The target is a DNA binding domain-containing protein of the excisionase family, from Actinomycetes.

Target sequence: MPVSTLNRDELLQLPAMVDLATAARALGVGRTKAYELAKSGAFPCPVLRIGTTYRVRTADLLRLVGIERQQPGSEDPPARTDT

Starting binder sequence: PPFKDLSKKGKIEDLRDMREFFRNMVALMKSNPLISKAYIRKYERSFKRYEKKLEADIAATPQ

Predicted complex (target, then binder):
């Protein structure tokens, strides 16, 4: 499957919140599948619904792909809140 | 809709691709000490529900 990759520098320059299509590119999943996963609650990181749009925190993307914003002693991601 | 324009065979192949994506994502999460086992289990449950929906759609698709 084609994978649109964002390199480390591109990921670190993303705004604090990104749309679902950008999150999909970061994870190597197609846009259509990303919306299916989000609607089903099966997207691999938390998805926020803001009005009619899906948004993803860049920090959650970075954590999932292994790029850590350092906080001493903190290892667990927060539990995802269902919406 | 995710399967609107696909044949039954195309939907089966797509489900296979999504299962592979899921396996890769779980492996990534398990290799990451910042991701708790509880979160991984929640993700697995969520994907199982999604998978069941795809399986039902495939079963309802004519030859």
């Amino acid at each position: 499957m084609p994978v649109s990759t964002l390199n480390r520098d591109e990921l670190l320059q993303l705004p604090a919140m990104v749309d679902l299509a950008t999150a999909a590119r970061a994870l190597g999943v197609g846009r259509t599948k990303a919306y299916e996963l989000a609607k089903s609650g099966a997207f691999p990181c938390p998805v926020l619904r803001i009005g009619t749009t899906y948004r993803v925190r860049t920090a959650d993307l970075l954590r999932l792909v292994g790029i850590e914003r350092q906080q001493p002693g903190s290892e667990d991601p927060p539990a995802r809140t269902d919406t | 809709p995710p399967f609107k324009d696909l044949s039954k065979k195309g939907k089966i192949e797509d489900l296979r691709d999504m299962r592979e994506f899921f396996r890769n994502m779980v492996a990534l999460m398990k290799s990451n000490p910042l991701i708790s086992k509880a979160y991984i289990r929640k993700y697995e449950r969520s994907f199982k529900r999604y998978e069941k929906k795809l399986e039902a759609d495939i079963a309802a698709t004519p030859q």

All structures and binding outcomes described here come from a structure prediction model, and none has been measured.

## Variant 1: Tyr43→Ser

Tyr43→Ser, in the binder's second helix, brings a large predicted loss against the starting design, which remains the incumbent. The tyrosine rests against the target's Phe43 and Pro44, loop residues whose rings offer a nonpolar surface well suited to an aromatic partner. Serine keeps a hydroxyl but has almost none of the bulk, and the model can no longer place the binder reliably.

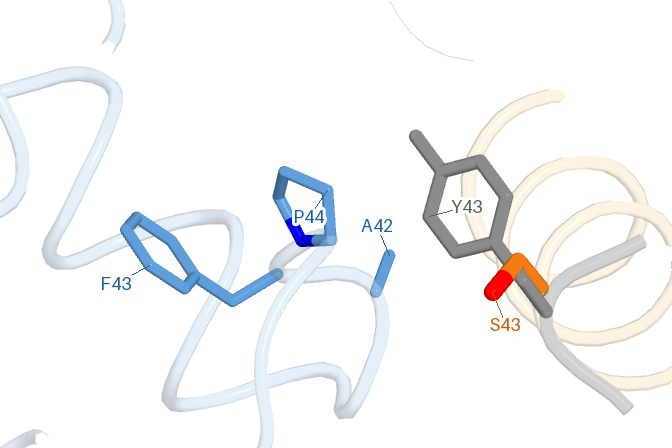
Tyr43→Ser beside target Ala42, Phe43 and Pro44, with the old side chain in gray, the new one in orange and target residues in blue. Throughout, dashed lines are the polar contacts of just the one model drawn; only those that persist from model to model count as bonds in the text.

## Variant 2: Tyr43→Asn

With Tyr43→Asn, the design is far less likely to bind, by the model, and the edit is dropped. Asparagine is larger than serine and ends in a flat amide, but that group is polar and is probably a poor substitute for a ring against target Phe43 and Pro44. No dependable arrangement of the complex emerges.

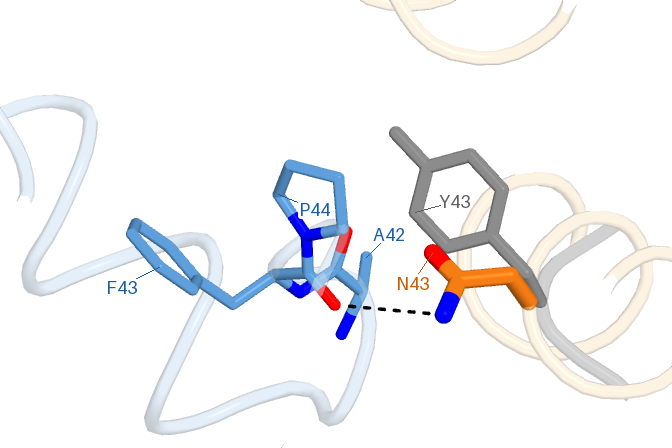
Tyr43→Asn, shown with target Ala42, Phe43 and Pro44.

## Variant 3: Tyr50→Asn

Tyr50→Asn, farther along the second helix, sends computed binding sharply down, so the incumbent stands. The binder's Tyr50 lies against target Glu36, Leu37 and Ser40 and forms a hydrogen bond with Glu36. Asparagine can also form hydrogen bonds, but it presumably lacks the reach and surface to cover this stretch of target helix. The variant's position on the target is uncertain.

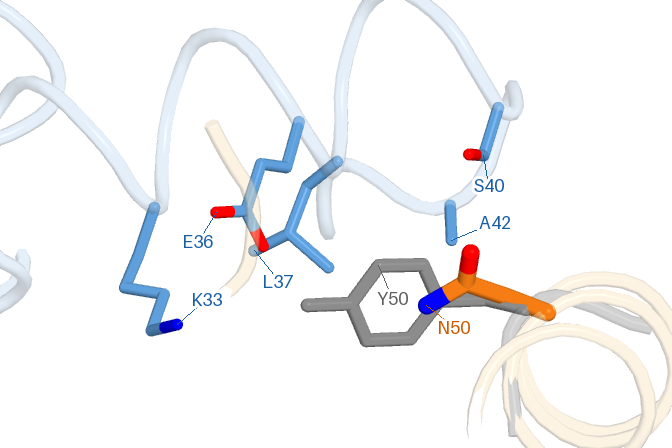
Tyr50→Asn, with the variant laid onto the earlier design's pose near target Glu36, Leu37 and Ser40.

## Variant 4: Leu34→Tyr

Leu34→Tyr, in the loop between the binder's helices, leaves predicted binding about the same and is not adopted. Leucine contacts target Arg63 and Glu68, while tyrosine keeps Glu68 and exchanges Arg63 for Pro78. The larger side chain seems to trade one peripheral contact for another of similar worth.

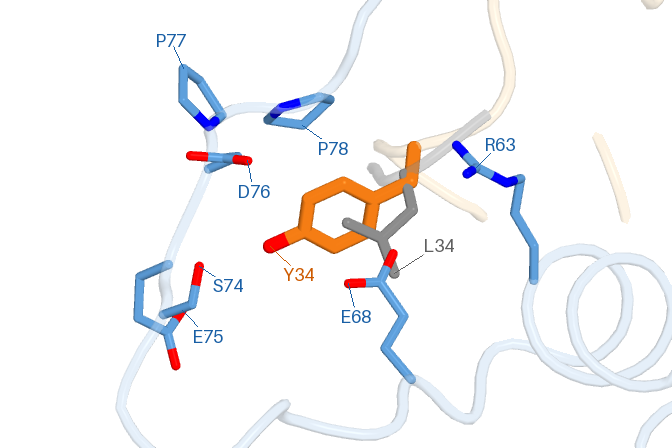
Leu34→Tyr with target Arg63, Glu68 and the segment from Ser74 to Pro78.

## Variant 5: Tyr43→Ile

The Tyr43→Ile variant is expected to be a much weaker binder, and tyrosine stays. Isoleucine meets target Ala42 in place of Phe43 and Pro44. Elsewhere, the binder's Ser46 settles against target Gly41, but its Phe21 leaves target Pro44, its Met29 leaves target Leu64, and its Tyr39 loses a hydrogen bond to the Pro44 backbone.

Taken with serine and asparagine, this suggests that nonpolar character alone is not enough. The length and flat face of the tyrosine may help hold the surrounding interface in register.

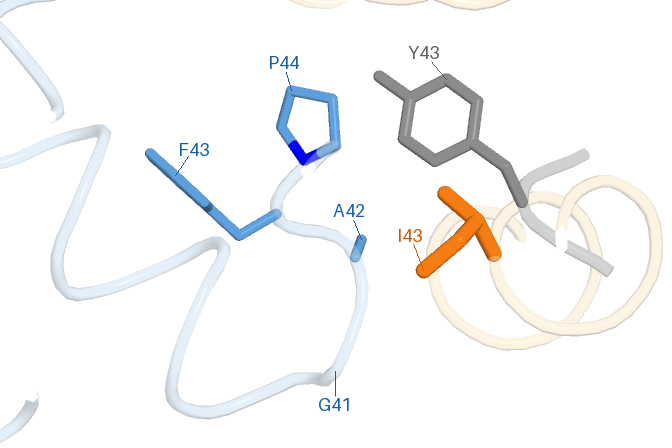
Tyr43→Ile beside the target segment from Gly41 to Pro44.

## Variant 6: Tyr50→Arg

Tyr50→Arg gives a large predicted loss and is set aside. Arginine is long and could in principle pair with target Glu36, the tyrosine's hydrogen-bond partner, yet the model finds no convincing placement for the binder. A flexible, charged chain apparently cannot replace a ring lying against target Leu37 and Ser40.

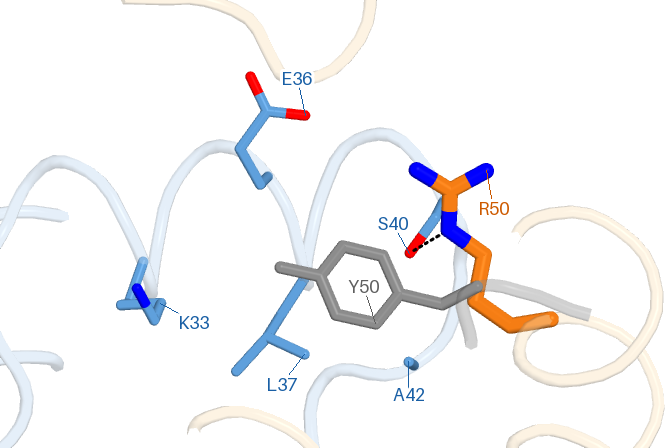
Tyr50→Arg among target Lys33, Glu36, Leu37 and Ser40.

## Variant 7: Asn32→Met

After Asn32→Met, in the binder's connecting loop, computed binding falls steeply and the incumbent is unchanged. Asparagine forms a hydrogen bond with the backbone of target Arg63, whereas methionine, which has no side-chain donor, only grazes that residue. Farther away, binder Ser46 loses its hydrogen bond to the target's Gly41 backbone and its contact with Ala42, and binder Tyr50 no longer rests against target Glu36. The loop's hydrogen bond may therefore help position the whole binder.

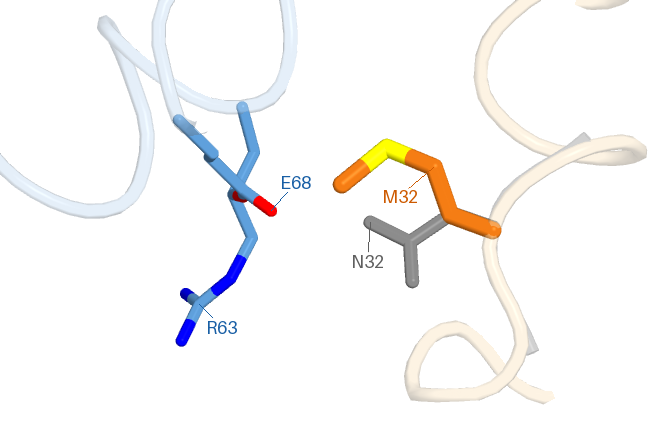
Asn32→Met near target Arg63 and Glu68, with the old binder laid onto the new pose.

## Variant 8: Tyr50→Glu

Tyr50→Glu makes the design much less likely to bind, by the model, and is discarded. The complex is too uncertain for new contacts to be assigned. Glutamate removes the ring that covers target Leu37 and would put a negative charge near target Glu36. Repulsion may contribute, but losses with neutral and positive replacements point to the missing ring as the shared cause.

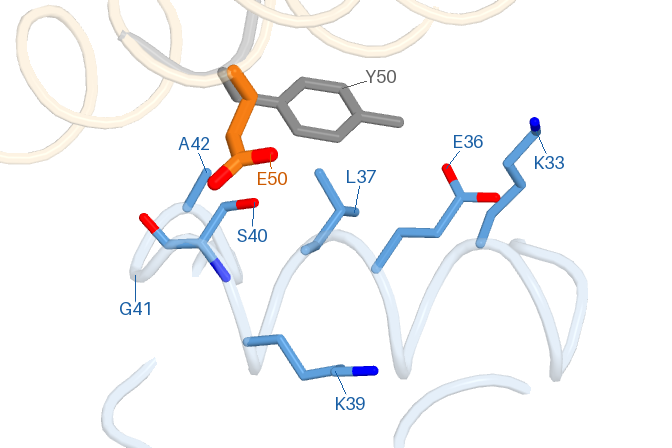
Tyr50→Glu, with the variant laid onto the earlier design's pose beside target Lys33, Glu36, Leu37 and Ser40.

## Variant 9: Asn32→Phe

For Asn32→Phe the predicted loss is large, and the incumbent keeps its asparagine. A phenyl ring cannot reproduce the hydrogen bond to the backbone of target Arg63, and its bulk may be hard to fit so near the target's main chain. The model does not settle on a trustworthy binding mode.

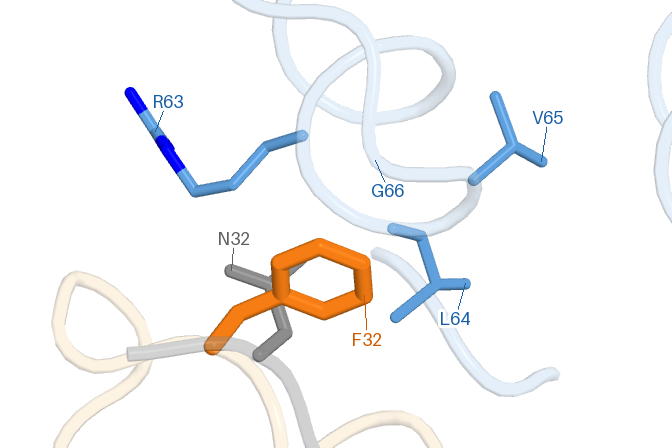
Asn32→Phe with target Arg63, Leu64, Val65 and Gly66.

## Variant 10: Pro2→Lys

Pro2→Lys, near the binder's amino terminus, yields a predicted gain, and the variant becomes the incumbent. Proline sits against target Glu36, while lysine only brushes Thr32 and Glu36. Binder Ser46 also loses its contact with target Ala42. These contacts do not explain the gain, although a longer-range attraction between lysine and the target's Glu36, or a more flexible terminus, might contribute.

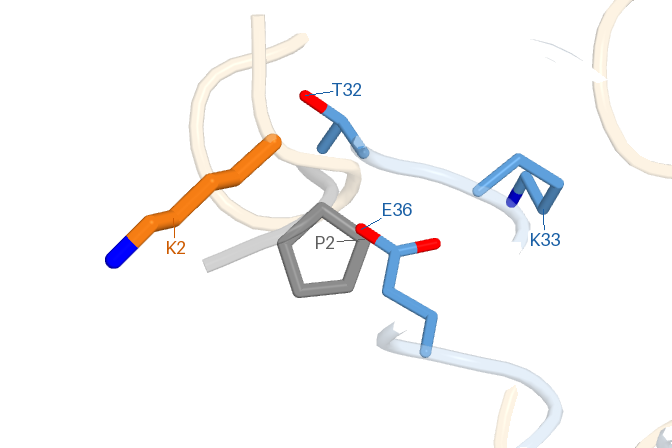
Pro2→Lys beside target Thr32, Lys33 and Glu36.

## Variant 11: Leu34→Asn

Adding Leu34→Asn to the incumbent, which now carries Lys2, makes little difference to computed binding, so leucine is retained. Its contact with target Arg63 gives way to glancing approaches to Arg63, Glu68, Pro78 and Thr81. That a small polar residue serves about as well suggests the leucine's nonpolar surface contributes little here.

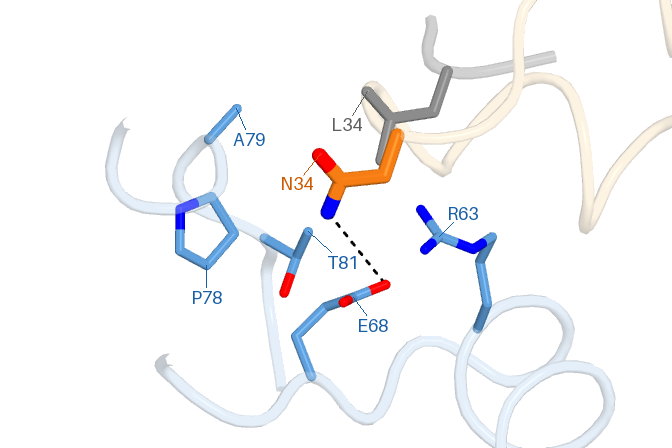
Leu34→Asn with target Arg63, Glu68, Pro78 and Thr81.

## Variant 12: Asn32→Ala

Asn32→Ala is expected to make a far weaker binder and is not kept. Alanine loses the hydrogen bond to the target's Arg63 backbone and makes only faint contact with Arg63 and Gly66. Target Glu36 meanwhile gains a hydrogen bond from binder Tyr50 and loses one from the backbone of binder Phe3.

Alanine is small, so crowding cannot account for all the losses at this position. What it shares with methionine and phenylalanine is the lack of an amide, which makes the hydrogen bond to target Arg63 the likeliest explanation.

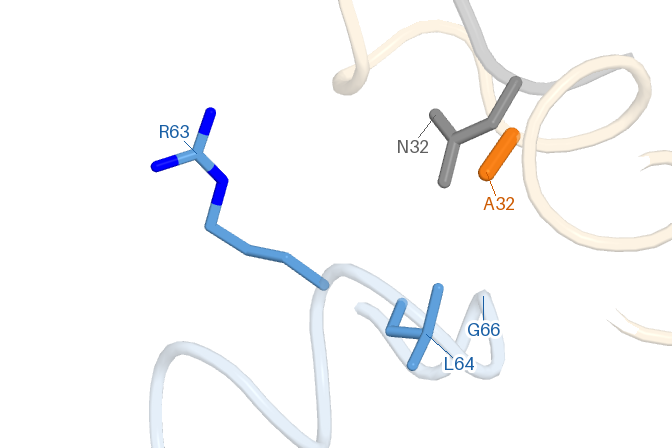
Asn32→Ala near target Arg63, Leu64 and Gly66.

## Variant 13: Tyr50→Asp

With Tyr50→Asp, computed binding drops far below that of the incumbent, which is retained. In that design, the tyrosine forms a hydrogen bond with target Lys33 and lies against Leu37, Ser40 and Ala42. Aspartate could in principle pair with the lysine, but the binder's placement becomes unreliable. As with asparagine, arginine and glutamate, a polar group seems unable to make up for the lost aromatic surface.

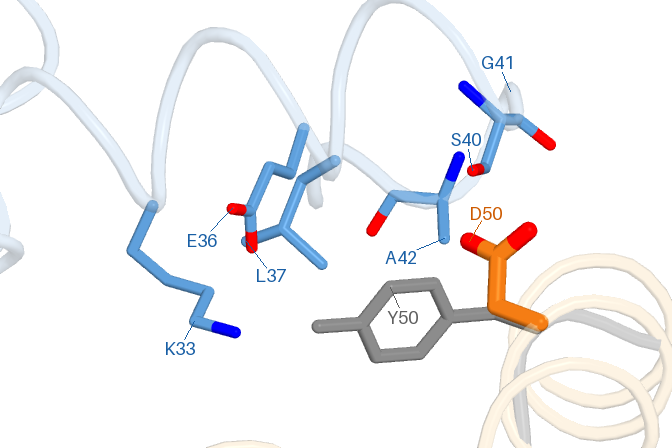
Tyr50→Asp, with the variant laid onto the earlier design's pose near target Lys33, Leu37, Ser40 and Ala42.

## Variant 14: Leu28→Tyr

Leu28→Tyr, in the binder's first helix, leaves the design less likely to bind, by the model, and is not carried forward. Leucine contacts target Leu64. Tyrosine keeps that contact, reaches target Met1 and Val65, and forms hydrogen bonds to the backbone of Val65 and Gly66. The added contacts do not account for the loss, though fitting a larger ring and removing water from its hydroxyl could cost more than they return.

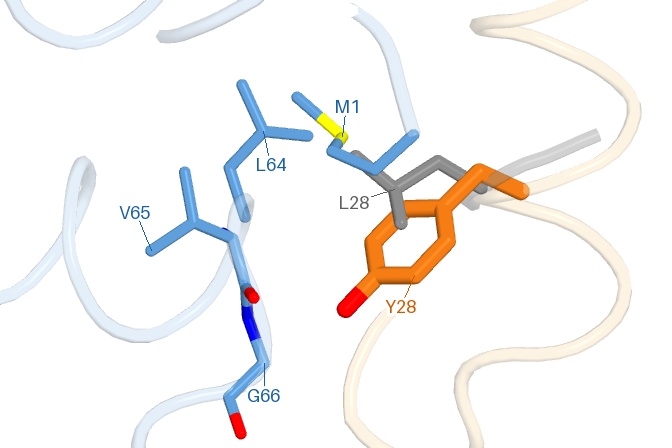
Leu28→Tyr among target Met1, Leu64, Val65 and Gly66.

## Variant 15: Asp14→Trp

The Asp14→Trp variant is expected to be a stronger binder and becomes the incumbent, carrying both Lys2 and Trp14. Aspartate, in the first helix, forms a salt bridge with target Lys33. Tryptophan gives that up and spreads across target Thr32, Lys33 and Glu36, while the backbone of binder Phe3 loses its hydrogen bond to Glu36.

Lysine and glutamate are charged at their tips but have nonpolar stems, on which an indole ring can rest. That broad contact may be worth more than a salt bridge that has to compete with water.

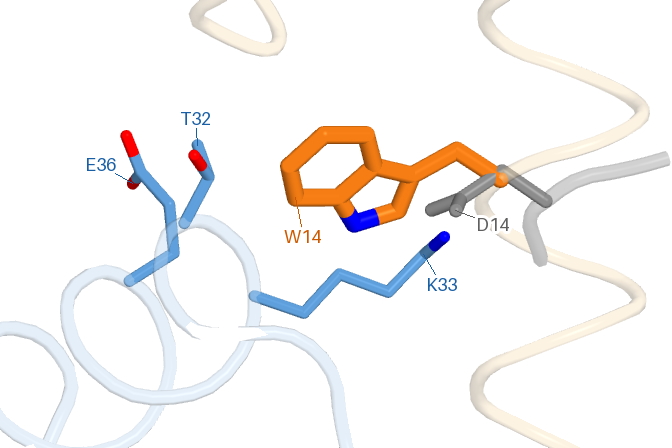
Asp14→Trp beside target Thr32, Lys33 and Glu36.

## Variant 16: Leu34→Ser

Leu34→Ser produces neither a clear predicted gain nor a loss, and the incumbent stands. Leucine leans on target Arg63, which serine scarcely reaches. With tyrosine, asparagine and serine all tolerated, this loop position appears to matter much less than the binder's nearby Asn32.

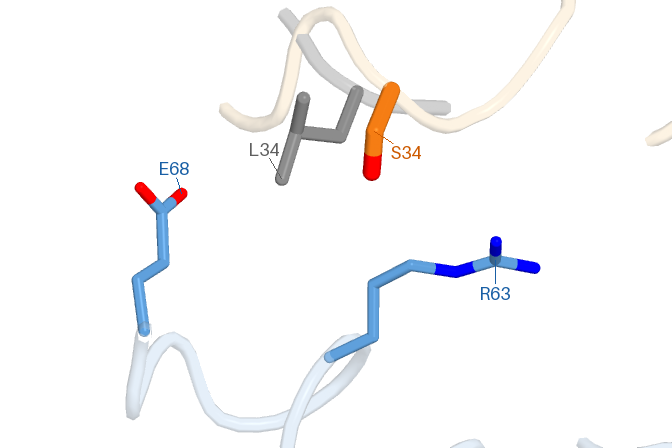
Leu34→Ser with target Arg63 and Glu68.

## Variant 17: Phe21→Tyr

With Phe21→Tyr, in the first helix, the design is about as likely to bind as the incumbent, by the model, and phenylalanine stays. Its ring sits among target Leu27, Val29, Leu37 and Pro44. Tyrosine keeps Val29 and Pro44, gives up its packing against the leucines, reaches target Pro2 and forms a hydrogen bond to the Leu27 backbone.

Binder Asn32 also gains a hydrogen bond to the backbone of target Leu64, and binder Ile35 meets target Arg63. The new interactions may simply offset the lost nonpolar contact and the cost of burying a hydroxyl.

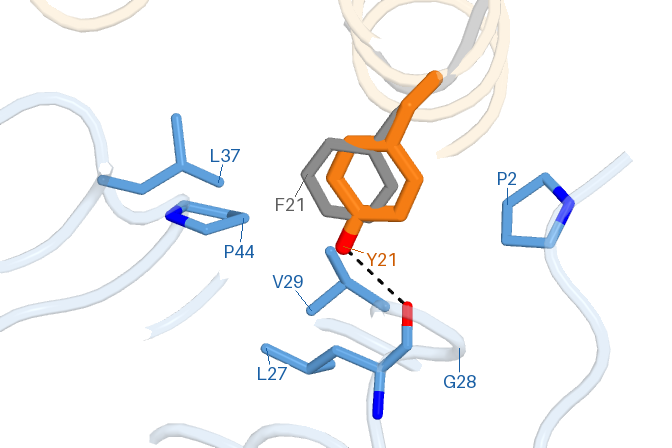
Phe21→Tyr among target Pro2, Leu27, Val29, Leu37 and Pro44.

## Variant 18: Met25→Phe

Met25→Phe, a turn farther along the first helix, causes a large predicted loss and is dropped. Methionine lies against target Pro44 and Leu64, and phenylalanine keeps both while adding target Pro2 and Leu27. Binder Leu28 gains contact with target Leu64, as does binder Tyr43 with target Ala42. The contacts leave the loss unexplained, but a rigid ring may fit this space less comfortably than a flexible methionine.

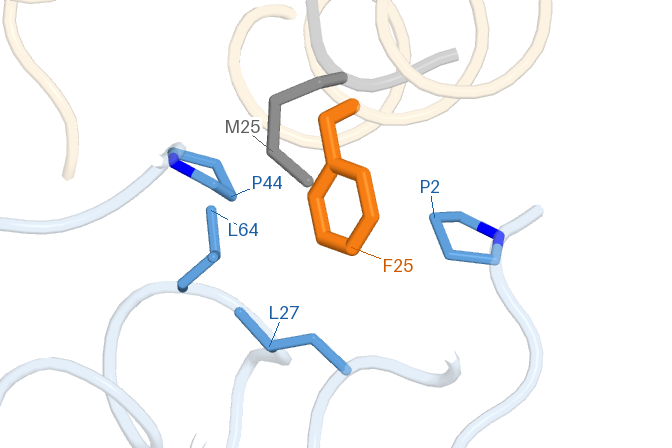
Met25→Phe with target Pro2, Leu27, Pro44 and Leu64.

## The final design

The best design overall carries Pro2→Lys/Asp14→Trp. By the model it is far more likely to bind than the starting design, and its interface is predicted with confidence.

Final binder sequence: PKFKDLSKKGKIEWLRDMREFFRNMVALMKSNPLISKAYIRKYERSFKRYEKKLEADIAATPQ

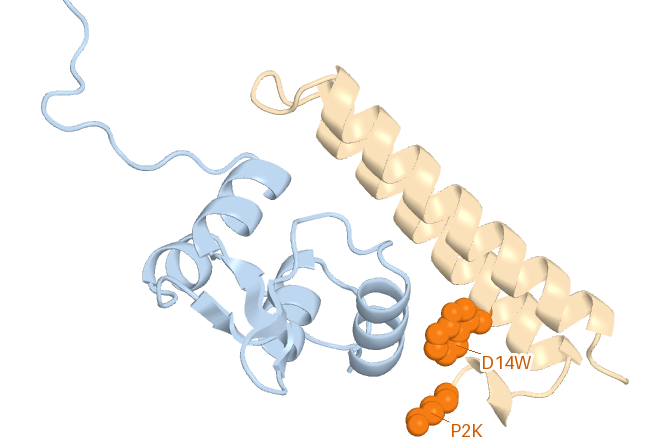
The whole final complex, with the target in pale blue, the binder in pale orange and the side chains changed by Pro2→Lys/Asp14→Trp as orange spheres.

## What this target wants from a binder

The predictions favor a binder that covers the nonpolar surface around target Leu37, Pro44 and Leu64. The binder's Met18, Phe21, Met25, Met29 and Ile35 supply that cover, and its Tyr39 forms a hydrogen bond to the target's Pro44 backbone. Of these, only positions 21 and 25 are tested: the former accepts phenylalanine or tyrosine, while the latter strongly prefers methionine to phenylalanine.

The best-supported preferences are for tyrosine at binder positions 43 and 50, probably for its broad ring, and for asparagine at 32, probably for its hydrogen bond to the target's Arg63 backbone. Near target Thr32, Lys33 and Glu36, the model favors tryptophan at binder position 14 and, for less clear reasons, lysine at 2. Target Lys33 still has a salt bridge in the final design, supplied by binder Asp17. Binder position 34 tolerates aromatic and small polar residues alike.

The predictions argue against small or branched side chains at binder position 43, nonaromatic polar or charged ones at 50, and nonpolar ones at 32. They also disfavor phenylalanine at 25 and tyrosine at 28, where a larger side chain touches more of the target yet lowers computed binding.